Designing a minibinder against a Streptomyces MafI family immunity protein

The starting design is a 93-residue minibinder that lays its first helix and fourth strand against the target, a MafI family immunity protein from an unclassified Streptomyces. All structures and binding outcomes here are computed, not measured.

Target: MTVRLWNQTCDHLDAARAQLTGLPDIDLSATMEFLEHNELGLAFDCLVDLGDDLDLPLSFWQHLDRAAREMRLYSDALHKPHLTAADFCRHQLSAASERE

Starting design: NILENKGFLAIIEEKEDEDGNGSYFYVHVPLPKKPGVEVDVSVDFRKNPEIIERVVDLIVKMLAKRAKEPEDLEILKKNKEKLLNKIKELVAQ

Modelled complex:
């Protein structure tokens, strides 16, 4: 594992998290705990879940998309058995792109 | 290991990581009545046992958001503590 690759993923997740800082009724304690414990996949899941309820800018979803690509969370299977947080992130990224 | 209770299903497996240096727990929780609506996570609970409750909260929250019917929400509510206790039991072994 190279320090550079891990830092990039963490930087993207932290950038997305920063866009939620200061928003009312947003609890980032779980996200911060997962980042602290190097559970970047769980931090990603938390951020997608929090973002689902908000109308966030394209940059939020772009950061999560980069993290998902680096962590290889996207599946290219033709027919998936279930929808994942990464699938939702991709849909939100597309929706945000159309609004801008 | 399988936890099954009145419409709730959770599959919990401890697996070796890719390098063979340790292990992680794979937790898979499907909604039996809604194919394709499920959550799975992979977590090193032995290294970080203090996060078990956070992970269970996340699993239930993500499933509840995708469950549309009150009966699915009640199943999740009734089984959250059982899932937590089962994971704690397996990690303690």
């Amino acid at each position: 594992m190279t320090v550079r690759l891990w830092n990039q993923t963490c930087d993207h997740l932290d950038a997305a998290r920063a866009q939620l800082t200061g928003l009312p009724d947003i609890d980032l304690s779980a996200t911060m705990e997962f980042l602290e414990h190097n559970e970047l996949g769980l931090a990603f899941d938390c951020l997608v879940d929090l973002g689902d309820d908000l109308d966030l800018p394209l940059s939020f979803w772009q950061h999560l998309d980069r993290a998902a690509r680096e962590m290889r969370l996207y599946s290219d299977a033709l027919h998936k058995p279930h929808l994942t947080a990464a699938d939702f992130c991709r849909h939100q990224l597309s929706a945000a792109s159309e609004r801008e | 290991n399988i936890l099954e209770n009145k419409g709730f299903l959770a599959i919990i497996e401890e697996k070796e990581d890719e390098d063979g240096n340790g292990s992680y727990f794979y937790v898979h929780v499907p909604l039996p009545k809604k194919p394709g609506v499920e959550v799975d996570v992979s977590v090193d609970f032995r290294k970080n046992p203090e996060i078990i409750e956070r992970v269970v909260d996340l699993i239930v929250k993500m499933l509840a958001k995708r469950a549309k019917e009150p009966e699915d929400l009640e199943i999740l509510k009734k089984n959250k503590e059982k899932l937590l206790n089962k994971i704690k039991e397996l990690v303690a072994q």

Along the binder's helix, Ile51 and Val55 cover target Phe34, Arg54 forms a salt bridge with target Glu33, and Lys61 and Lys65 meet an acidic patch around target Asp49. On the strand, Val41 and Val43 rest against target Leu42, while Glu38 and Asp40 hydrogen-bond to target His82. Residues belong to the binder unless marked as the target's. Each round alters the working design, the best so far, and is judged against it.

Round 1. Should p.Arg54Tyr/p.Leu58Met/p.Lys65Arg be considered a downgrade?

Result: Yes, a large predicted downgrade. Arg54 had paired with target Glu33, Leu58 had touched target Cys46, and Lys65 had bridged to target Asp49, Asp52 and Asp53. The variant cannot be placed reliably. Tyrosine's lack of charge is one possible cause, and the starting design stays.

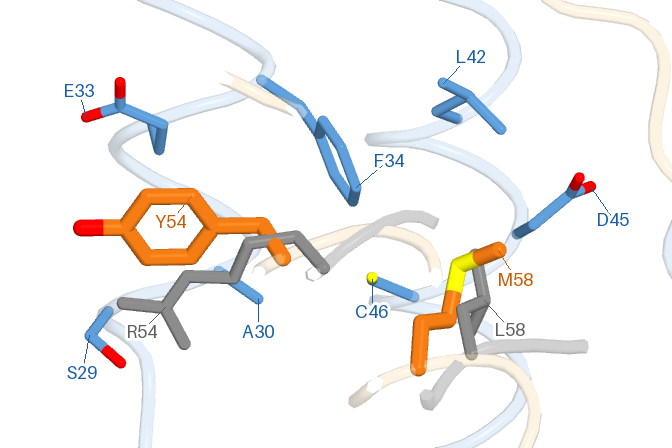
p.Arg54Tyr/p.Leu58Met near target Glu33, Phe34 and Cys46, with old side chains gray, new ones orange and target residues blue. Only one of the repeated predictions is pictured each time, with dashes for its possible hydrogen bonds; the text goes by what most predictions agree on, which may be fewer bonds.

Round 2. Say we engineer p.Gly36Gln/p.Ser42Asn/p.Asp44Leu into the binder. Gain, loss, or no real change?

Result: A large predicted loss, with no dependable binding arrangement. Gly36 had only grazed the target's loop around His82, and Ser42 and Asp44 had brushed target Glu39. Such faint contacts do not explain the drop.

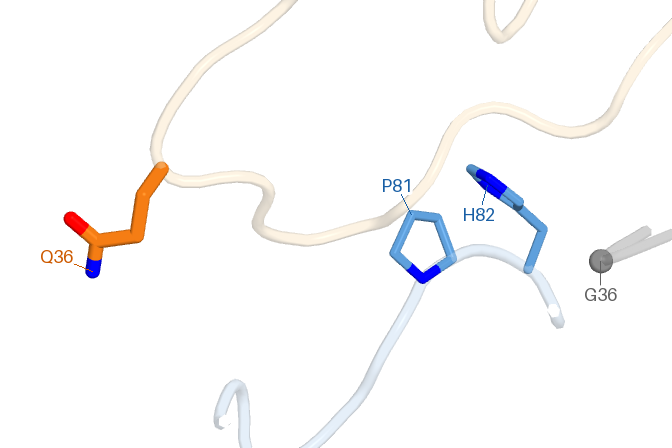
p.Gly36Gln, overlaid on the earlier pose, near target Pro81 and His82.

Round 3. Does p.Met62Gln make the association less stable?

Result: Yes, the modelled association is less stable. Met62, on the helix, had lightly touched target Asp45 and Asp49. Glutamine could in principle donate a hydrogen bond there, but the variant's placement is too uncertain to show one.

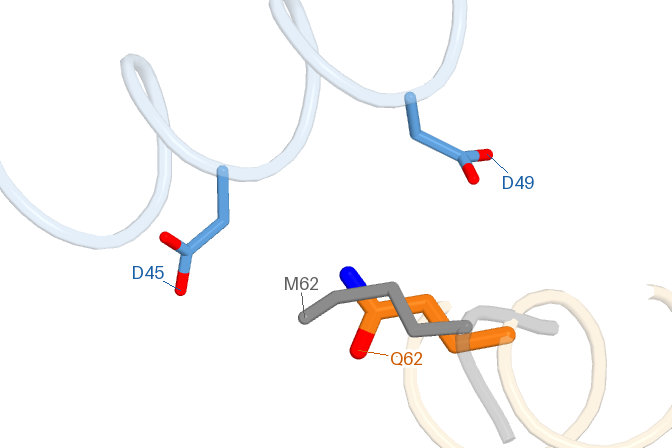
p.Met62Gln beside target Asp45 and Asp49.

Round 4. If we swap in p.Gly36His/p.Asp40Ser/p.Arg54Ile, does the binder hold on any differently?

Result: Yes, its predicted hold is far weaker, and its position is unclear. Asp40 had bonded to target His82, and Arg54 to target Ser29 and Glu33. Isoleucine's side chain can make neither of arginine's polar links, which may contribute.

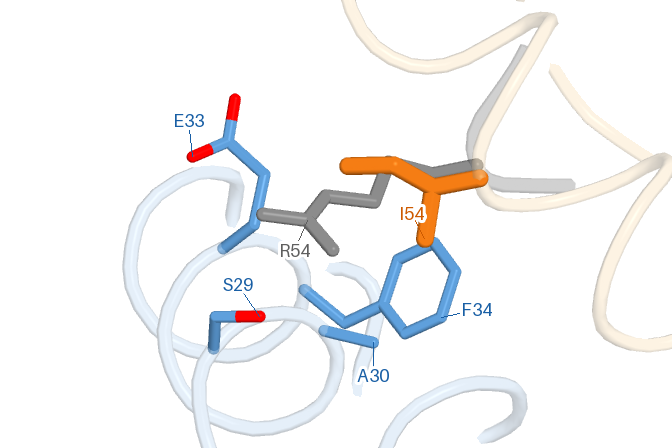
p.Arg54Ile near target Ser29, Glu33 and Phe34.

Round 5. Statement: p.Gly36Ala/p.Glu38Gly/p.Asn48Asp/p.Arg54Gln would impair recognition of the target. True?

Result: True, predicted recognition is severely impaired. Glu38, Asn48 and Arg54 had engaged target His82, His37 and Glu33 respectively. Separate parts of the interface change at once, and no trustworthy complex emerges to tell their effects apart.

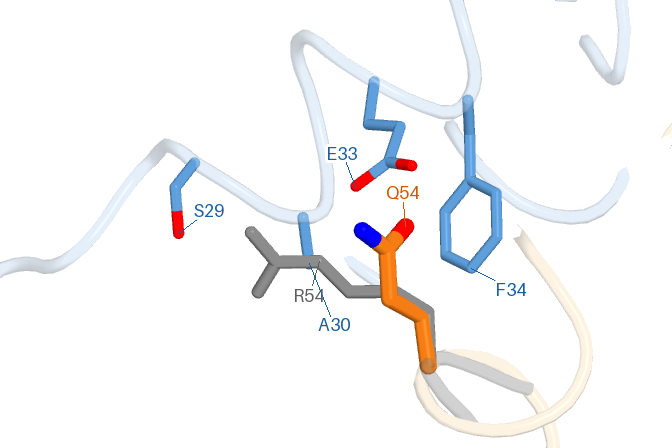
p.Arg54Gln, overlaid on the earlier pose, near target Glu33 and Phe34.

Round 6. Does p.Asp40Ser/p.Ser42Asp/p.Leu58Phe/p.Met62Gln bring about stronger binding?

Result: Yes, stronger binding is predicted, and this becomes the working design. Ser40 trades aspartate's bond to target His82 for a backbone-to-backbone one, and also bonds to the backbone of target Lys80. Asp42 and Tyr26 settle against target Pro81, while Glu38 leaves target His82 for target Thr84. On the helix, the larger Phe58 reaches target Asp45 as well as Cys46, and Gln62 hydrogen-bonds to target Asp49.

A better seated strand may underlie the gain, though no substitution can be credited alone. Gln62 by itself was unfavorable, so its effect may depend on its neighbors.

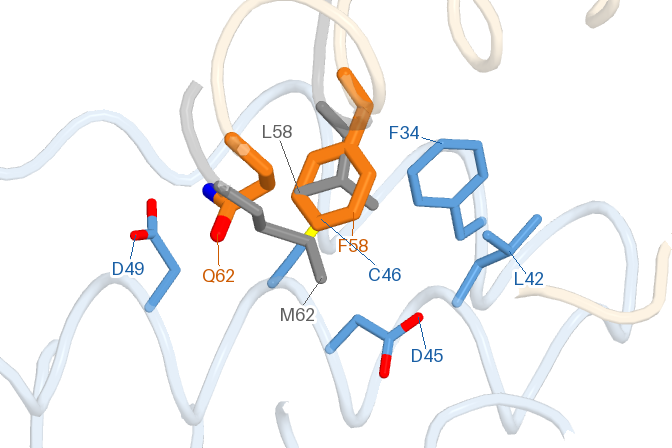
p.Leu58Phe/p.Met62Gln near target Asp45, Cys46 and Asp49.

Round 7. Would p.His28Arg/p.Lys33Asn/p.Val60Tyr count as a downgrade from the working design?

Result: Yes, a steep computed downgrade, without a reliable placement. These positions, on the third strand, a loop and the helix, had no lasting contact with the target, so the contacts offer no explanation.

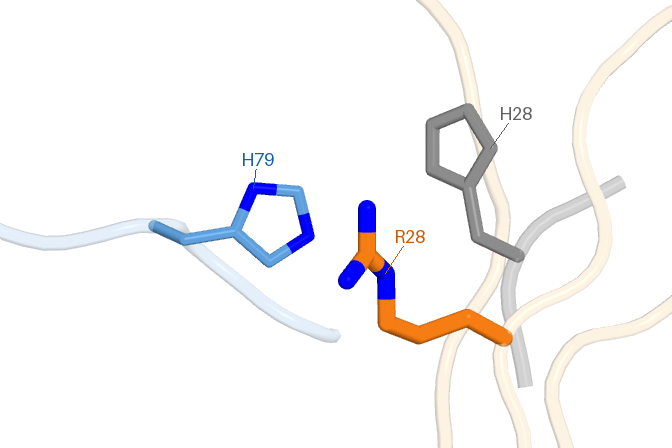
p.His28Arg near target His79.

Round 8. Suppose we introduce p.Pro30Ala. Gain, loss, or no real change?

Result: No real change is predicted, and Pro30 stays. Neither residue at this third-strand position keeps contact with the target. The Ser40 bond to the backbone of target Lys80 disappears, suggesting that this bond alone is dispensable.

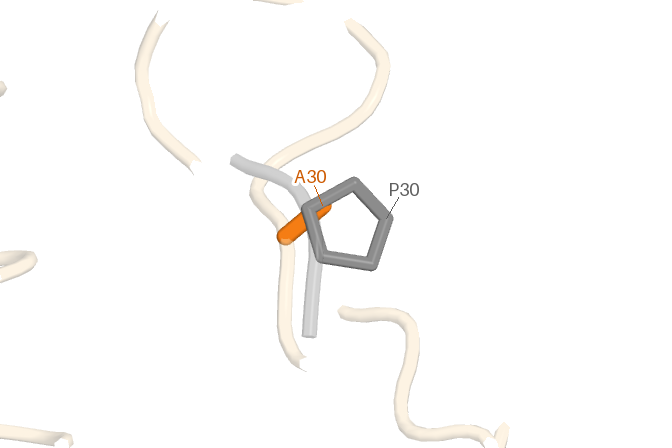
p.Pro30Ala, with no target residue close enough to draw.

Round 9. Does p.Leu9Tyr/p.Pro30Lys/p.Val43Thr/p.Glu69Asp destabilize the association?

Result: Yes, it is predicted to be far less stable, with an unresolved geometry. Of the replaced residues, only Val43 had a steady partner, target Leu42. Threonine would bring a hydroxyl into that nonpolar contact, a plausible cost, though the other changes may also matter.

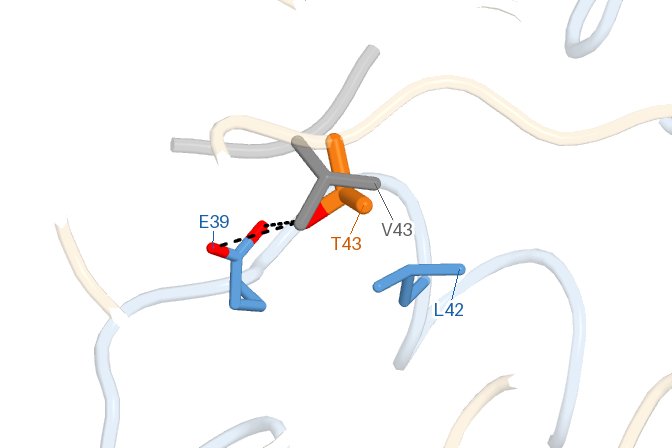
p.Val43Thr near target Glu39 and Leu42.

Round 10. With p.Arg54Thr swapped in, does the binder hold the target any differently?

Result: Yes, it loses much of its modelled hold. Threonine still touches target Ala30 and Phe34 and even hydrogen-bonds to target Glu33, but the salt bridge is gone. The binder shifts, and its strands lose contacts with target Lys80, Pro81 and Thr84. A short, neutral donor apparently cannot replace long, charged arginine.

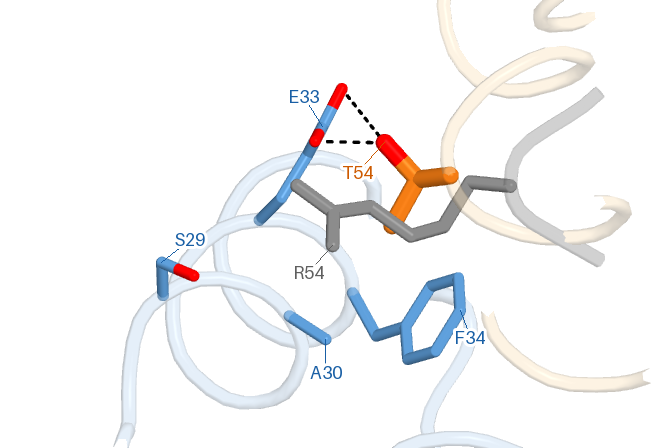
p.Arg54Thr near target Ala30, Glu33 and Phe34.

Round 11. Statement: p.Ile2Thr/p.Asn5Asp/p.Phe58His would impair recognition. True?

Result: Not true; predicted recognition improves, and all three substitutions enter the working design. His58 gives up phenylalanine's contact with target Cys46 but hydrogen-bonds to target Asp45, and Arg66 now touches target Thr84. A polar ring plausibly suits the acidic neighbor better. Positions 2 and 5, on the first strand, stay off the interface, although they could help indirectly.

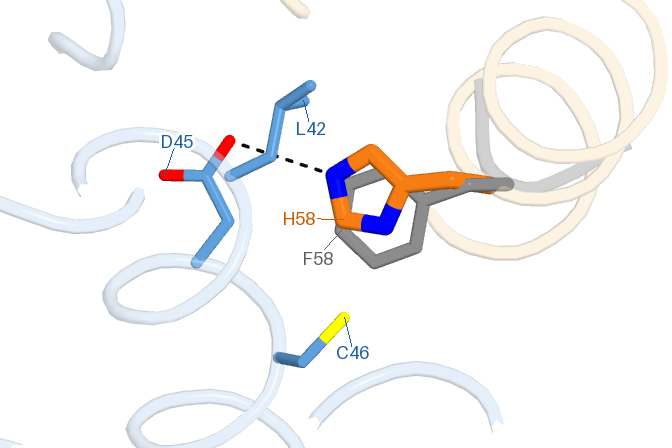
p.Phe58His near target Leu42, Asp45 and Cys46.

Round 12. Does p.Asp17Glu/p.Tyr26Leu/p.Arg54Asp bind more strongly than the working design?

Result: No, computed binding weakens greatly. Asp54 puts a negative charge beside target Glu33, probably turning attraction into repulsion. Leu26 keeps tyrosine's contact with target Pro81 but misses target His79, and position 17 loses a faint touch on target Met1. Ser40 loses its bonds to the target's backbone, while His28 and Glu38 pick up target His79.

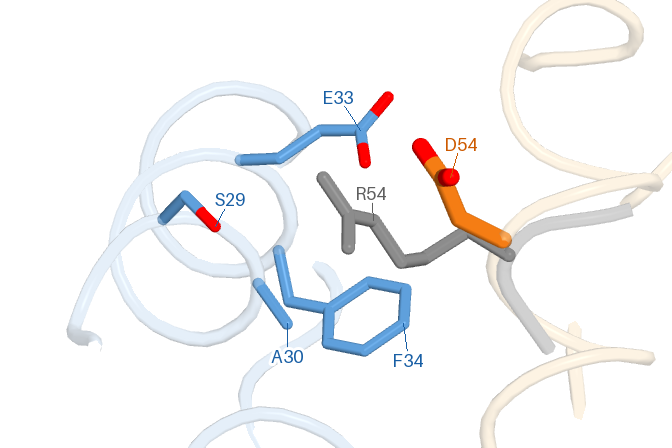
p.Arg54Asp near target Glu33 and Phe34.

Round 13. Should we regard p.Lys15Gly/p.Glu50Asp/p.Ile51Gln/p.Arg54Lys as a downgrade?

Result: Yes, a major predicted downgrade, leaving no credible docking. Glu50 had bonded to target His37, and Ile51 had covered target Phe34 and His37. Shortening the former and making the latter polar could both hurt. Lysine preserves the charge at position 54, but its adequacy cannot be judged in this company.

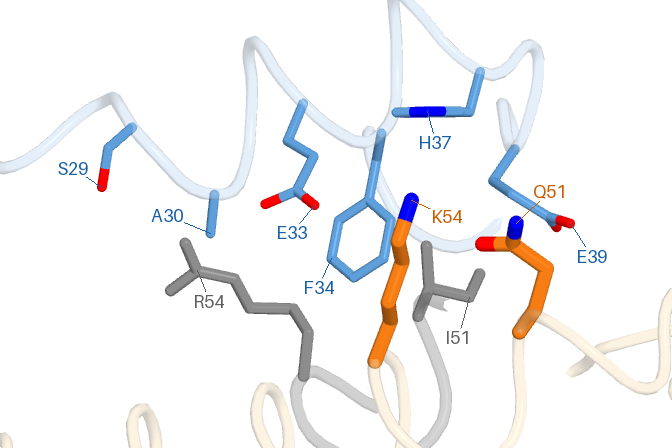
p.Ile51Gln/p.Arg54Lys near target Glu33, Phe34 and His37.

Round 14. Say we build in p.Arg54Ile alone. Gain, loss, or no real change?

Result: A heavy loss in predicted binding. Isoleucine lies against target Glu33 and Phe34 without a salt bridge. Ser40 loses its bonds to the target's backbone, and Asn48 its bond to target Glu39. Nonpolar contact at position 54 seems insufficient.

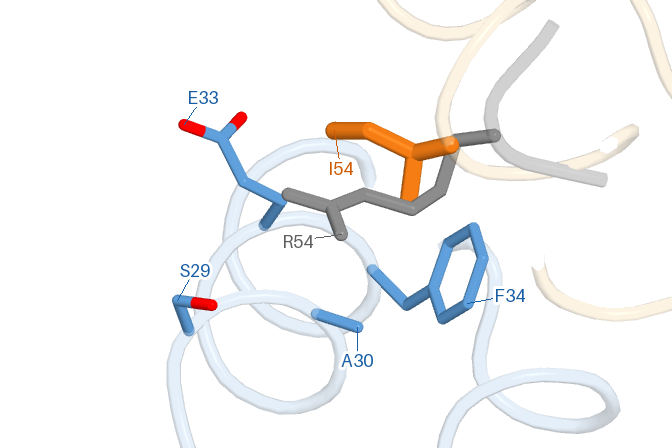
p.Arg54Ile beside target Ala30, Glu33 and Phe34.

Round 15. Does p.Asp44Glu/p.Asn48Gln/p.Arg54Phe make the complex less stable?

Result: Yes, much less stable in the model. Phe54 touches target Ala30, Glu33 and Phe34 but offers no charge. In the loop, the longer Glu44 and Gln48 lose backbone-mediated bonds with target Glu39 and His37 respectively. The binder shifts, and Tyr26 parts from target His79 and Pro81.

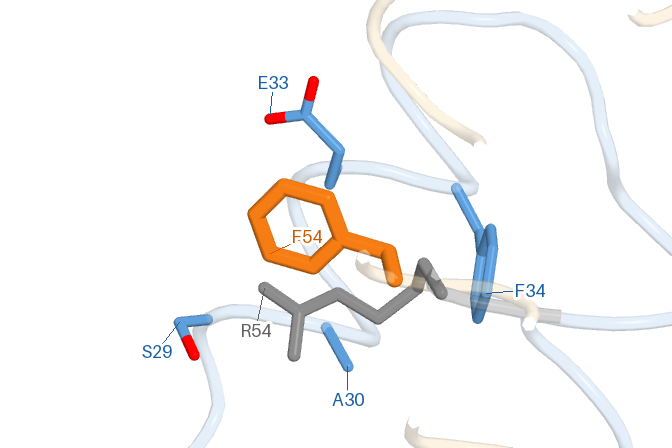
p.Arg54Phe near target Ala30, Glu33 and Phe34.

Round 16. If we swap in p.Glu13Trp/p.Asn48Arg/p.Lys61Glu/p.Lys65Ala, does the binder's hold change?

Result: Yes, its predicted hold falls sharply, and where it sits is uncertain. Asn48 had bonded to target His37 and Glu39, and both lysines had paired with target Asp49. Removing one positive charge and reversing the other probably suits that acidic patch poorly, though neither change is tested alone.

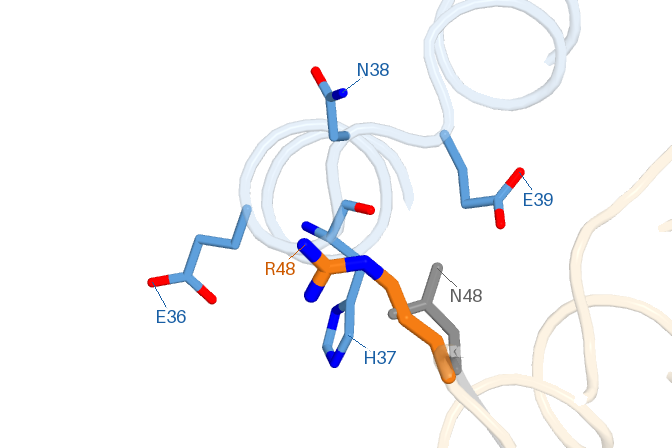
p.Asn48Arg, overlaid on the earlier pose, near target His37 and Glu39.

Round 17. Statement: p.Asp17Leu/p.Glu38Asn/p.Glu50Ser/p.Ile51Leu would impair recognition. True?

Result: True, modelled recognition suffers badly. Leu51 retains isoleucine's contacts, but Ser50 lacks glutamate's hydrogen bond to target His37, and Asn38 loses the backbone bond with target Thr84. Tyr26 and Ser40 also shed contacts. The reach of the two glutamates may matter.

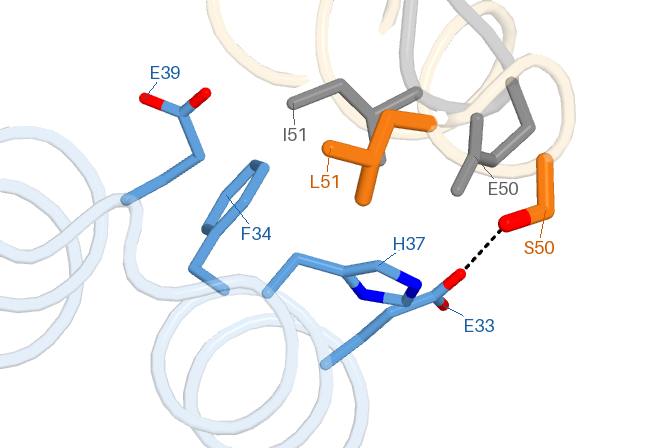
p.Glu50Ser/p.Ile51Leu near target Glu33, Phe34 and His37.

Round 18. Does p.His28Arg bring about stronger binding?

Result: Yes, predicted binding strengthens, and Arg28 joins the working design. The longer side chain reaches target His79, where histidine had no steady contact, and Glu38 now hydrogen-bonds to that same residue. These gains apparently outweigh the loss of a Ser40 bond to target His82 and the His58 bond to target Asp45. The same substitution appeared in round 7, showing how a losing combination can contain a useful change.

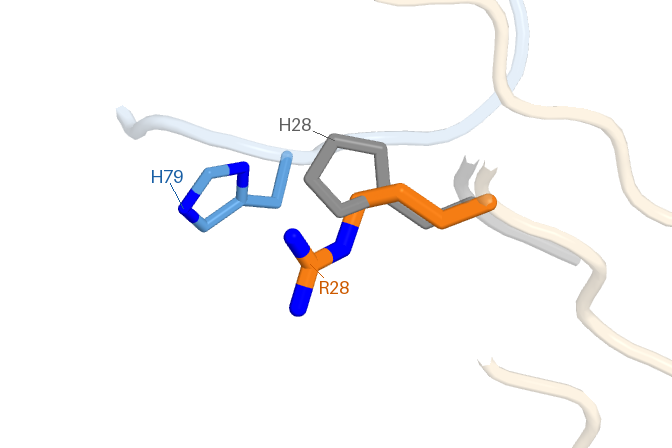
p.His28Arg beside target His79.

Round 19. Is p.Tyr26Asp/p.Glu38His/p.Arg54Met a downgrade from the working design?

Result: Yes, a large predicted downgrade, with no convincing placement. Tyr26 and Glu38 had both bonded to target His79, and Arg54 had paired with target Glu33. Aspartate lacks tyrosine's ring and methionine lacks arginine's charge, so both regions may suffer.

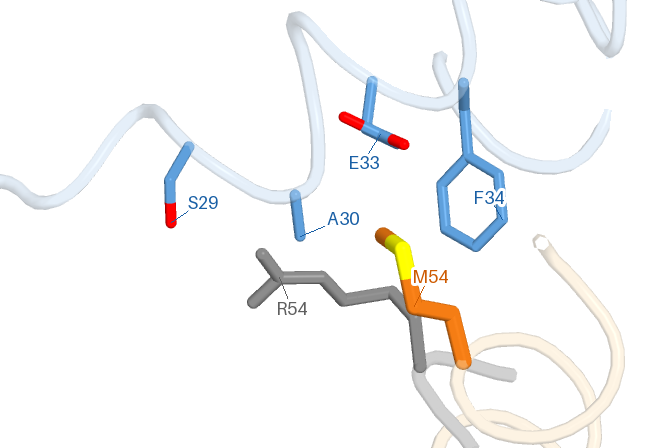
p.Arg54Met near target Ala30, Glu33 and Phe34.

The best design overall comes from round 18 and is predicted to bind far better than the start. It carries p.Ile2Thr/p.Asn5Asp/p.His28Arg/p.Asp40Ser/p.Ser42Asp/p.Leu58His/p.Met62Gln.

Final design: NTLEDKGFLAIIEEKEDEDGNGSYFYVRVPLPKKPGVEVSVDVDFRKNPEIIERVVDHIVKQLAKRAKEPEDLEILKKNKEKLLNKIKELVAQ

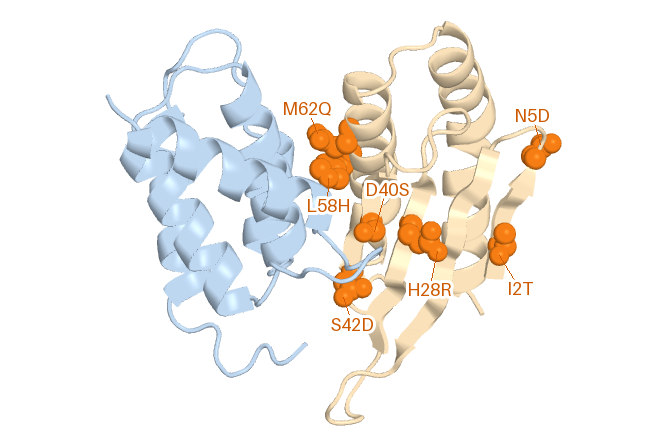
The final complex, with the target pale blue, the binder pale orange and side chains that differ from the start as orange spheres.

On the helix, the predictions favor arginine at position 54, pairing with target Glu33 while lying across target Ala30 and Phe34. Every variant replacing it fares far worse, although only threonine and isoleucine are tested alone. The favored design keeps nonpolar Ile51 and Val55 over target Phe34, with Asn48 and Glu50 hydrogen-bonding to target His37. It meets the target's acidic Asp45, Asp49 and Asp52 with polar His58 and Gln62 and positive Lys65.

On the strands, the predictions favor nonpolar Val41 and Val43 against target Leu42, and small Ser40 alongside Asp42, both forming backbone hydrogen bonds with target His82. Aromatic Tyr26 and the long side chains of Arg28 and Glu38 gather around target His79. The predictions argue most clearly against a neutral residue at position 54. With less certainty, since the evidence comes from combined substitutions, they also discourage acids facing target Glu33 or Asp49, polar replacements for Val43 or Ile51, and shorter side chains at positions 26, 38 and 50.